User: Which surface of small ribosomal subunit protein bS6, from an Aerophobetes bacterium, does this minibinder cover?

Target: MDTYEVILAFQPELDEEIRKATLEKLESIISDGKGKIEDLNQLGMRKFAYEVKKAKEGFFVLASFQTEPSQISRIREFLNSDEVIVRAMLTKQRIPAKGEKDGQSEQSAVDRTSHQGT

Starting binder: GGVRIDEAAIARVLARIRRERDPRRKRRLYAEVLRLFGFSAAEIAQYSDRQLRALLLLYYGNFHDEPPDPGLRRLLRPFREVMEEIYGSPEIQ

Model: It covers a face of the target's sheet, including nonpolar I7, L43, F60, L62 and M89, and the neighboring loop around F48, A49 and Y50. The binder's fourth helix supplies most of the contacts, with salt bridges to target E5, D39 and R87, while binder E43 in the third helix pairs with target R46. All structures and binding outcomes here come from computed models of the complex, not from measurement.

User: With that design as the baseline, what does L57->D do?

Model: Predicted affinity decreases sharply. Binder L57, in the fourth helix, rests against target M89 and T91, and the aspartate mutant has no reliable docked position. A charge is probably costly to bury beside methionine.

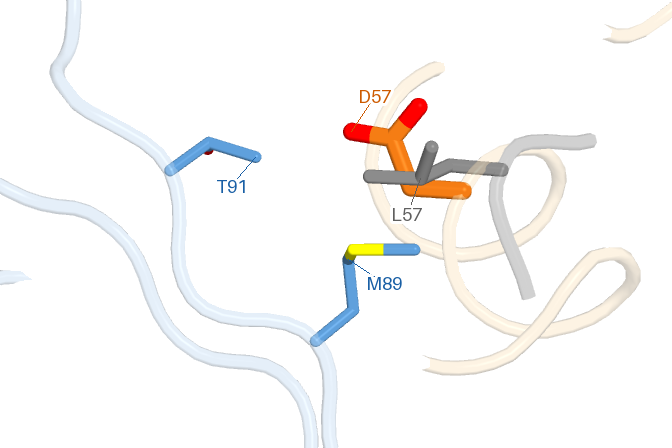
L57->D beside target M89 and T91, with the old side chain gray, the new one orange and target residues blue. Only one of the repeated predictions is pictured each time, with dashes for its possible hydrogen bonds; the discussion ignores those that don't recur across predictions.

User: And L57->F?

Model: This is also a much poorer predicted binder, and its placement is uncertain. Phenylalanine keeps the site nonpolar, so the spot beside target M89 and T91 seems to need leucine's size or shape as well.

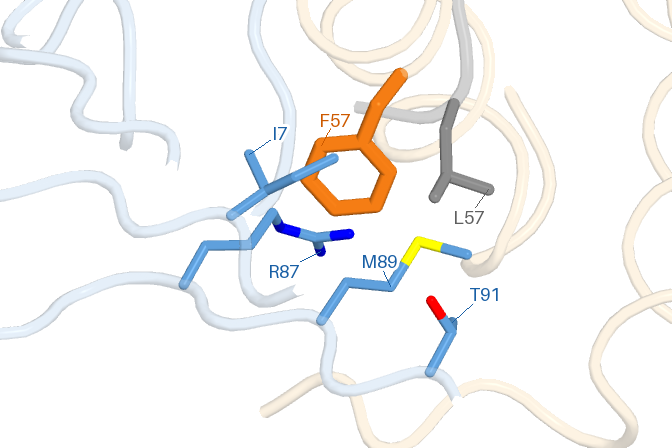
L57->F with target I7, R87, M89 and T91.

User: What about Y87->R?

Model: Predicted affinity decreases. Binder Y87, in the fifth helix, lies against target T91. Replacing its ring with a flexible, charged chain may weaken that contact, but the mutant's docking is too uncertain to tell.

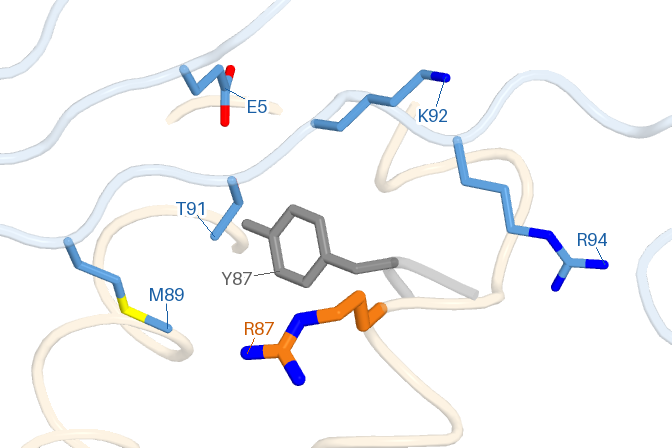
Y87->R near target M89, T91, K92 and R94.

User: How does R53->I + L57->F + I92->F fare?

Model: It is a far poorer predicted binder, with no dependable arrangement on the target. In the baseline, binder R53 has no lasting contact and I92 only grazes target L90. L57->F is damaging alone and could account for the loss, leaving the other edits unjudged.

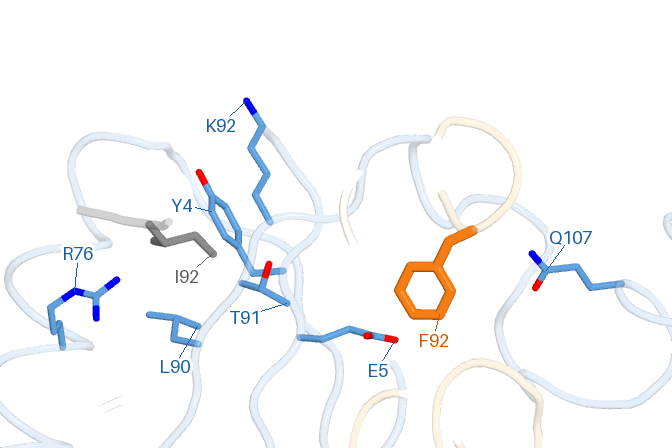
I92->F near target L90, T91 and K92, with the mutant laid onto the baseline's pose.

User: What happens with I5->E + E43->D + A54->K?

Model: Predicted affinity falls steeply, and the complex is not reliably modelled. The edits put charges where binder I5 meets target A49 and Y50 and where binder A54 meets target L62, and they shorten the acid paired with target R46. Charging those nonpolar contacts is a plausible cause, though no edit is isolated.

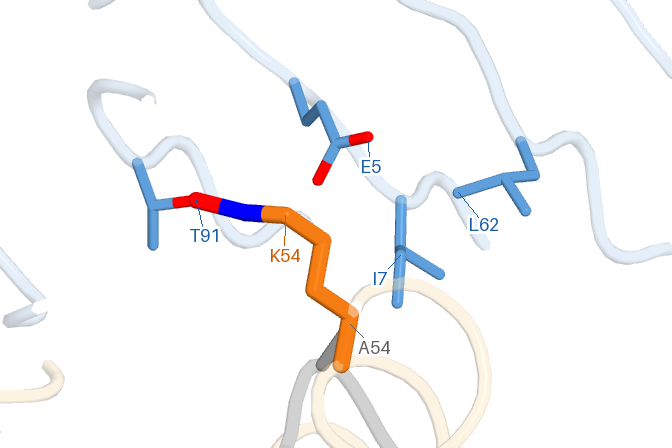
A54->K among target E5, I7, L62 and T91.

User: And E43->V by itself?

Model: The result is a large decrease in predicted affinity. Valine cannot form the salt bridge that binder E43 makes with target R46, and the mutant finds no convincing fit. That charge pair appears to be an important anchor.

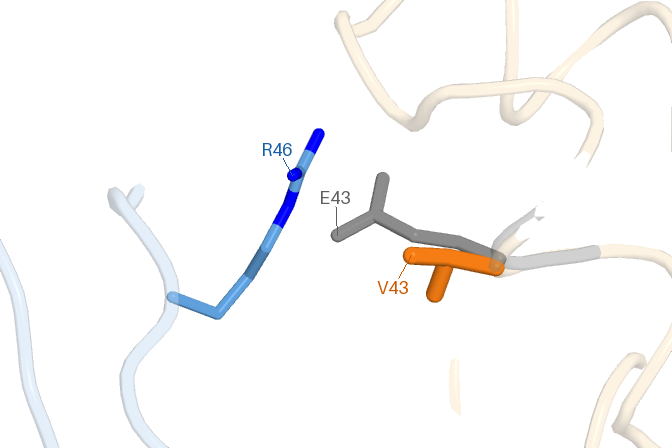
E43->V beside target R46, with the mutant laid onto the baseline's pose.

User: What does E66->Q do?

Model: Predicted affinity increases greatly, and this mutant becomes the baseline. Binder E66, in the loop after the fourth helix, has no steady target contact, whereas glutamine lies against target Y50. A neutral amide may sit more easily by that ring, with acidic target E51 nearby.

The binder also shifts. Its V3, Y59 and N62 gain contacts with target K47, F60 and F48, respectively, while its L57, L58 and Y59 lose those with target T91, R87 and A49. The gain may therefore involve the whole repositioning.

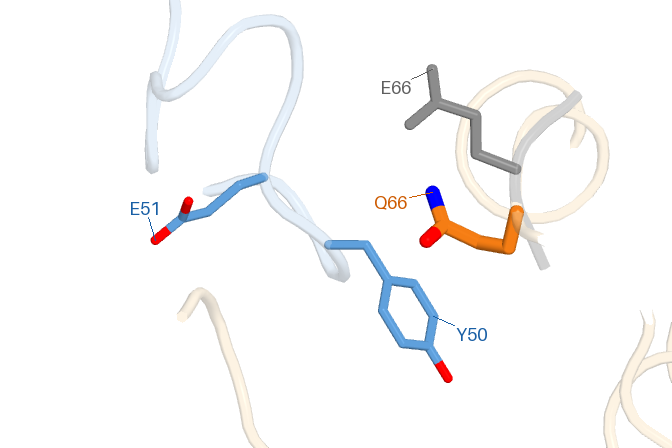
E66->Q by target Y50 and E51, with the old binder laid onto the new pose.

User: What about G2->L?

Model: It is a better predicted binder and takes over as the baseline. Glycine, in the binder's opening loop, only brushes target F48 and A49. Leucine nestles against both and reaches target Y50, E51 and K56 as the pose shifts. It probably helps by covering loop surface that glycine leaves exposed.

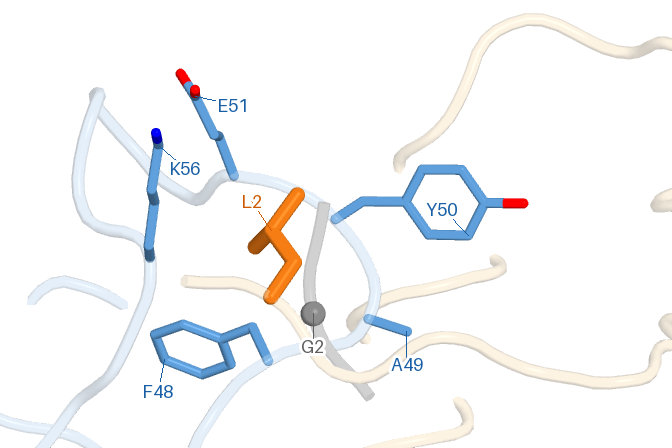
G2->L with target F48, A49, Y50, E51 and K56.

User: How does L55->I compare?

Model: Predicted affinity is essentially unchanged, so the baseline keeps leucine. Binder L55, in the fourth helix, touches target L43 and F60, while isoleucine retains only L43. The site seems to tolerate this change of nonpolar shape.

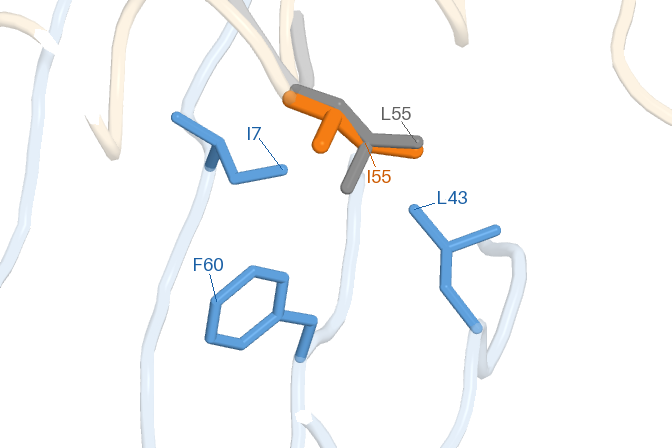
L55->I with target I7, L43 and F60.

User: And E7->A?

Model: Predicted affinity holds about level, and the edit is not kept. Binder E7, in the first helix, hydrogen bonds to target Y50, and alanine makes no steady contact. The bond apparently adds little, perhaps because water can satisfy the same groups.

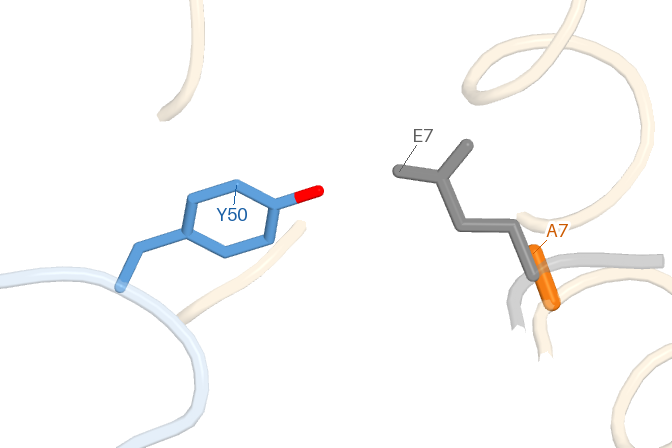
E7->A near target Y50.

User: What happens with L2->E?

Model: This mutant is a poorer predicted binder. Glutamate keeps the contact with target K56 but gives up F48, A49, Y50 and E51. Binder V3 also loses its backbone hydrogen bond with target F48, although binder Y59 gains a contact with target A49. The charged side chain seems less able to hold the binder's opening loop in place.

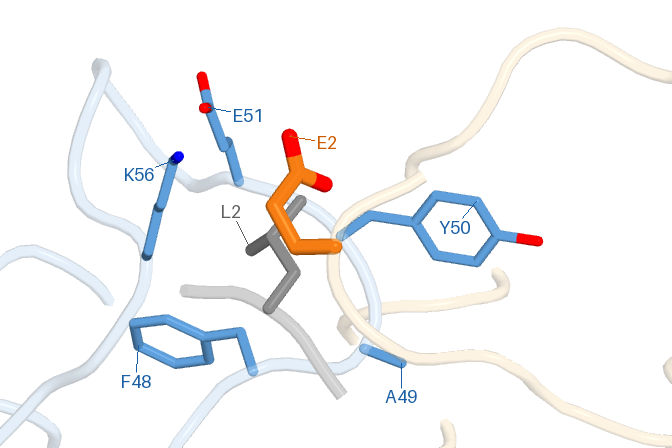
L2->E with target F48, A49, Y50, E51 and K56.

User: And L2->I?

Model: Predicted affinity decreases here too. Isoleucine keeps none of leucine's steady contacts, and the backbone bond between binder V3 and target F48 again disappears. Being nonpolar is apparently insufficient, and branching next to the backbone may prevent the fit that leucine achieves.

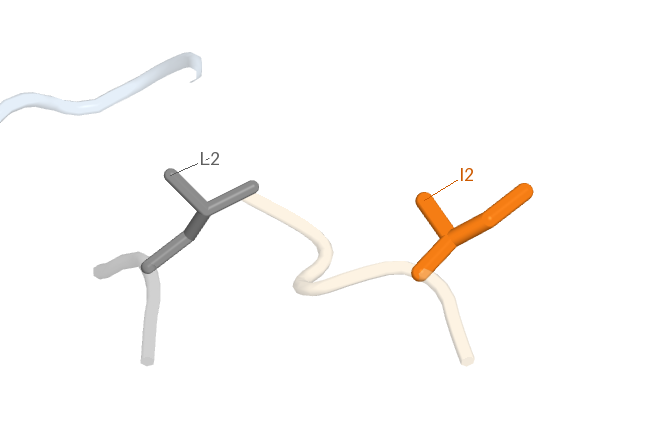
L2->I with the old binder laid onto the new pose and no target residue close enough to draw.

User: What does E43->Q + N62->T + E85->R give?

Model: It gives a much poorer predicted binder whose docking is unresolved. Glutamine removes the charge that pairs with target R46. Binder N62 touches target F48 and hydrogen bonds to the backbone of target A49 and Y50, which shorter threonine may not reach. Binder E85 has no steady contact in the baseline. Either of the first two edits could be costly, but their effects cannot be separated.

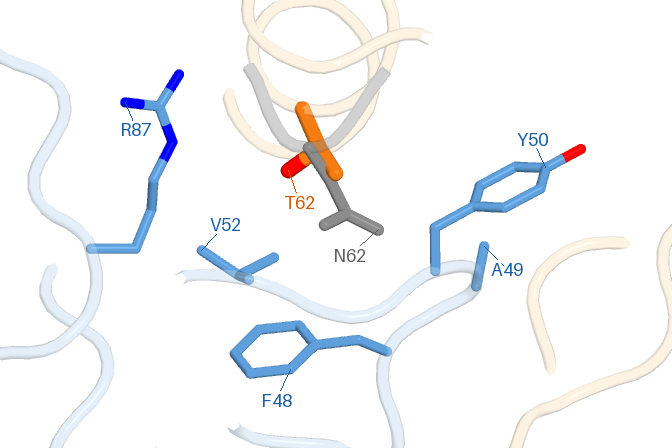
N62->T with target F48, A49, Y50, V52 and R87.

User: How about E43->D + L57->F + Q66->L?

Model: Predicted affinity decreases markedly, so the baseline stands. Aspartate still pairs with target R46, leucine still touches target Y50, and phenylalanine adds target I7 and T91 to the M89 contact. Binder F37 also meets target A49, and binder G61 gains a backbone hydrogen bond to target R87. These contacts do not explain the loss. L57->F is a suspect, given its effect alone on the starting design.

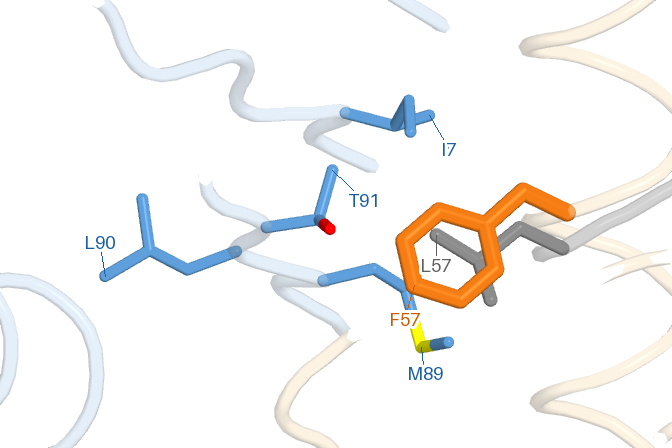
L57->F with target I7, M89, L90 and T91.

User: What about F39->Y + D49->T + S89->P?

Model: The mutant is a far poorer predicted binder and cannot be placed with confidence. Binder F39, in a loop, leans on target R46, while binder D49 and S89 only skim target G103 and H115. The added hydroxyl might disturb the R46 contact, or proline might constrain its loop, but the cause remains open.

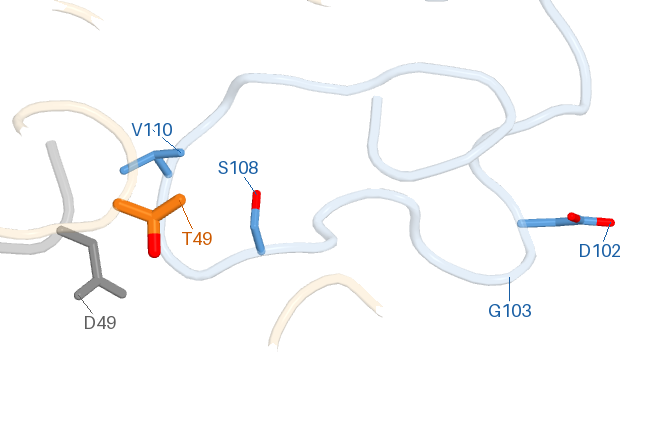
D49->T near target D102, G103, S108 and V110.

User: And G38->W + G61->D + L72->M?

Model: There is a large drop in predicted affinity. Both binder glycines have only glancing contacts in the baseline. Tryptophan now meets target K47 and A49, aspartate pairs with target R87 and touches M89, and methionine keeps leucine's contact with target Y50. However, the pose shifts and binder L2 loses target F48, A49 and Y50. The new contacts may come at the expense of a more valuable one, though no single edit can be blamed.

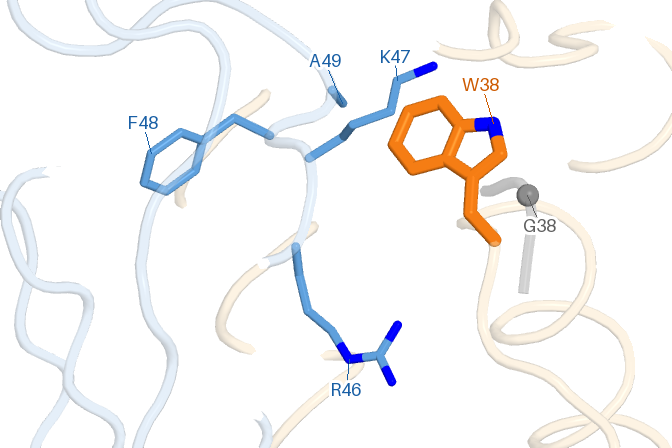
G38->W with target R46, K47, F48 and A49.

User: How does F63->I + P90->F + I92->M fare?

Model: Predicted affinity increases, and all three edits enter the baseline. At binder position 63, in the fourth helix, isoleucine keeps target Y50 but releases A49, which binder F37 now touches. In the binder's tail, P90 only grazes target T91, whereas phenylalanine rests against target A109. Methionine keeps I92's contact with target M89 and adds D111. Broader coverage by the tail may help, but the credit belongs to the combination.

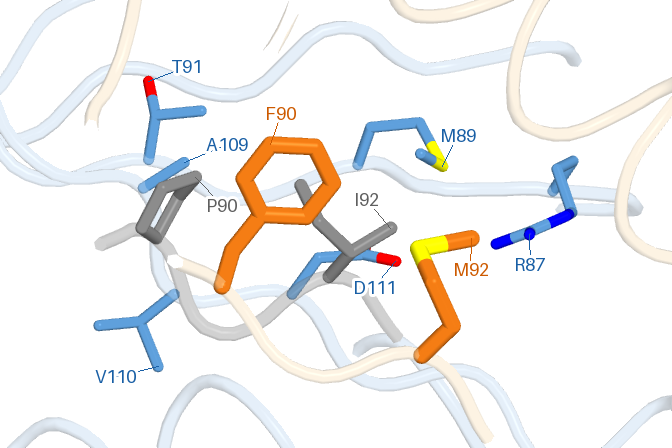
I92->M and P90->F with target M89, T91, A109 and D111.

User: What does G61->E + Y87->Q + E91->L do?

Model: It makes a much poorer predicted binder and is not kept. Glutamate lies against target M89, glutamine gives up tyrosine's contact with target T91 and just brushes R94, and leucine makes only a faint contact, as E91 does. The pose shifts, and binder L58 gains target M89. Meanwhile, binder I5 loses target A49, binder E7 its bond to target Y50, and binder R50 its salt bridge with target D39. Losing the tyrosine may contribute, as with Y87->R, but this mutant does not isolate it.

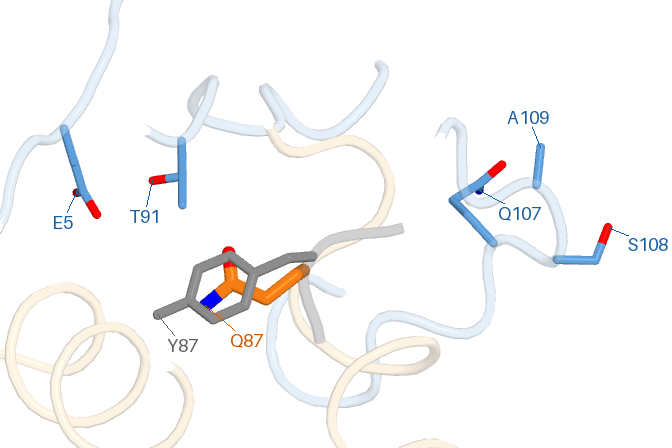
Y87->Q with target E5, T91, Q107, S108 and A109.

User: Which design is best overall?

Model: The one carrying G2->L + F63->I + E66->Q + P90->F + I92->M. It is a far better predicted binder than the start, with a confidently modelled interface.

Final binder: GLVRIDEAAIARVLARIRRERDPRRKRRLYAEVLRLFGFSAAEIAQYSDRQLRALLLLYYGNIHDQPPDPGLRRLLRPFREVMEEIYGSFEMQ

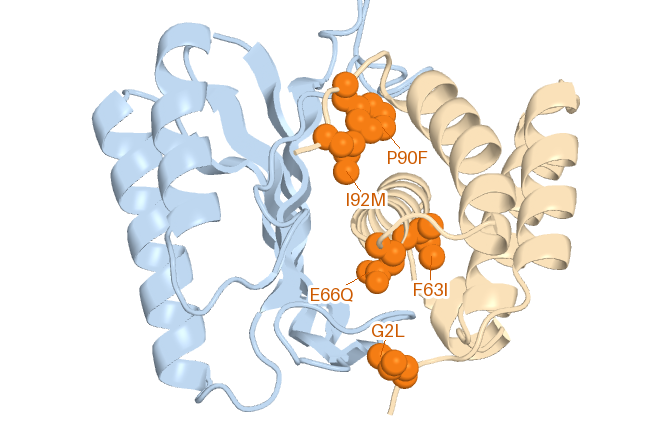
The whole final complex, with the target pale blue, the binder pale orange and side chains that differ from the start as orange spheres.

User: So what does this target want from a binder?

Model: The predictions favor a nonpolar helical face on the target's sheet, with binder A54, L55, L57 and L58 covering target I7, L43, F60, L62 and M89. Position 57 prefers leucine to aspartate or phenylalanine, while 55 also accepts isoleucine.

At the target loop around F48 and Y50, they favor leucine at binder position 2 and neutral glutamine over glutamate at 66. Binder V3, Y59 and N62 hydrogen bond to the target's backbone in this stretch, though their individual worth is untested. The bond from binder E7 seems dispensable.

Around the edges, the models favor an acid at binder position 43 for target R46 and tyrosine at 87 against target T91. The best design also retains binder R50, paired with target E5 and D39, and binder D65, paired with target R87. Binder I63, F90 and M92 are supported only as a set.

The predictions argue against charging the nonpolar contacts, removing the acid at binder position 43, or assuming that one nonpolar side chain can stand in for another. They also caution against added contacts that come with the binder's opening loop pulling away from target F48, A49 and Y50.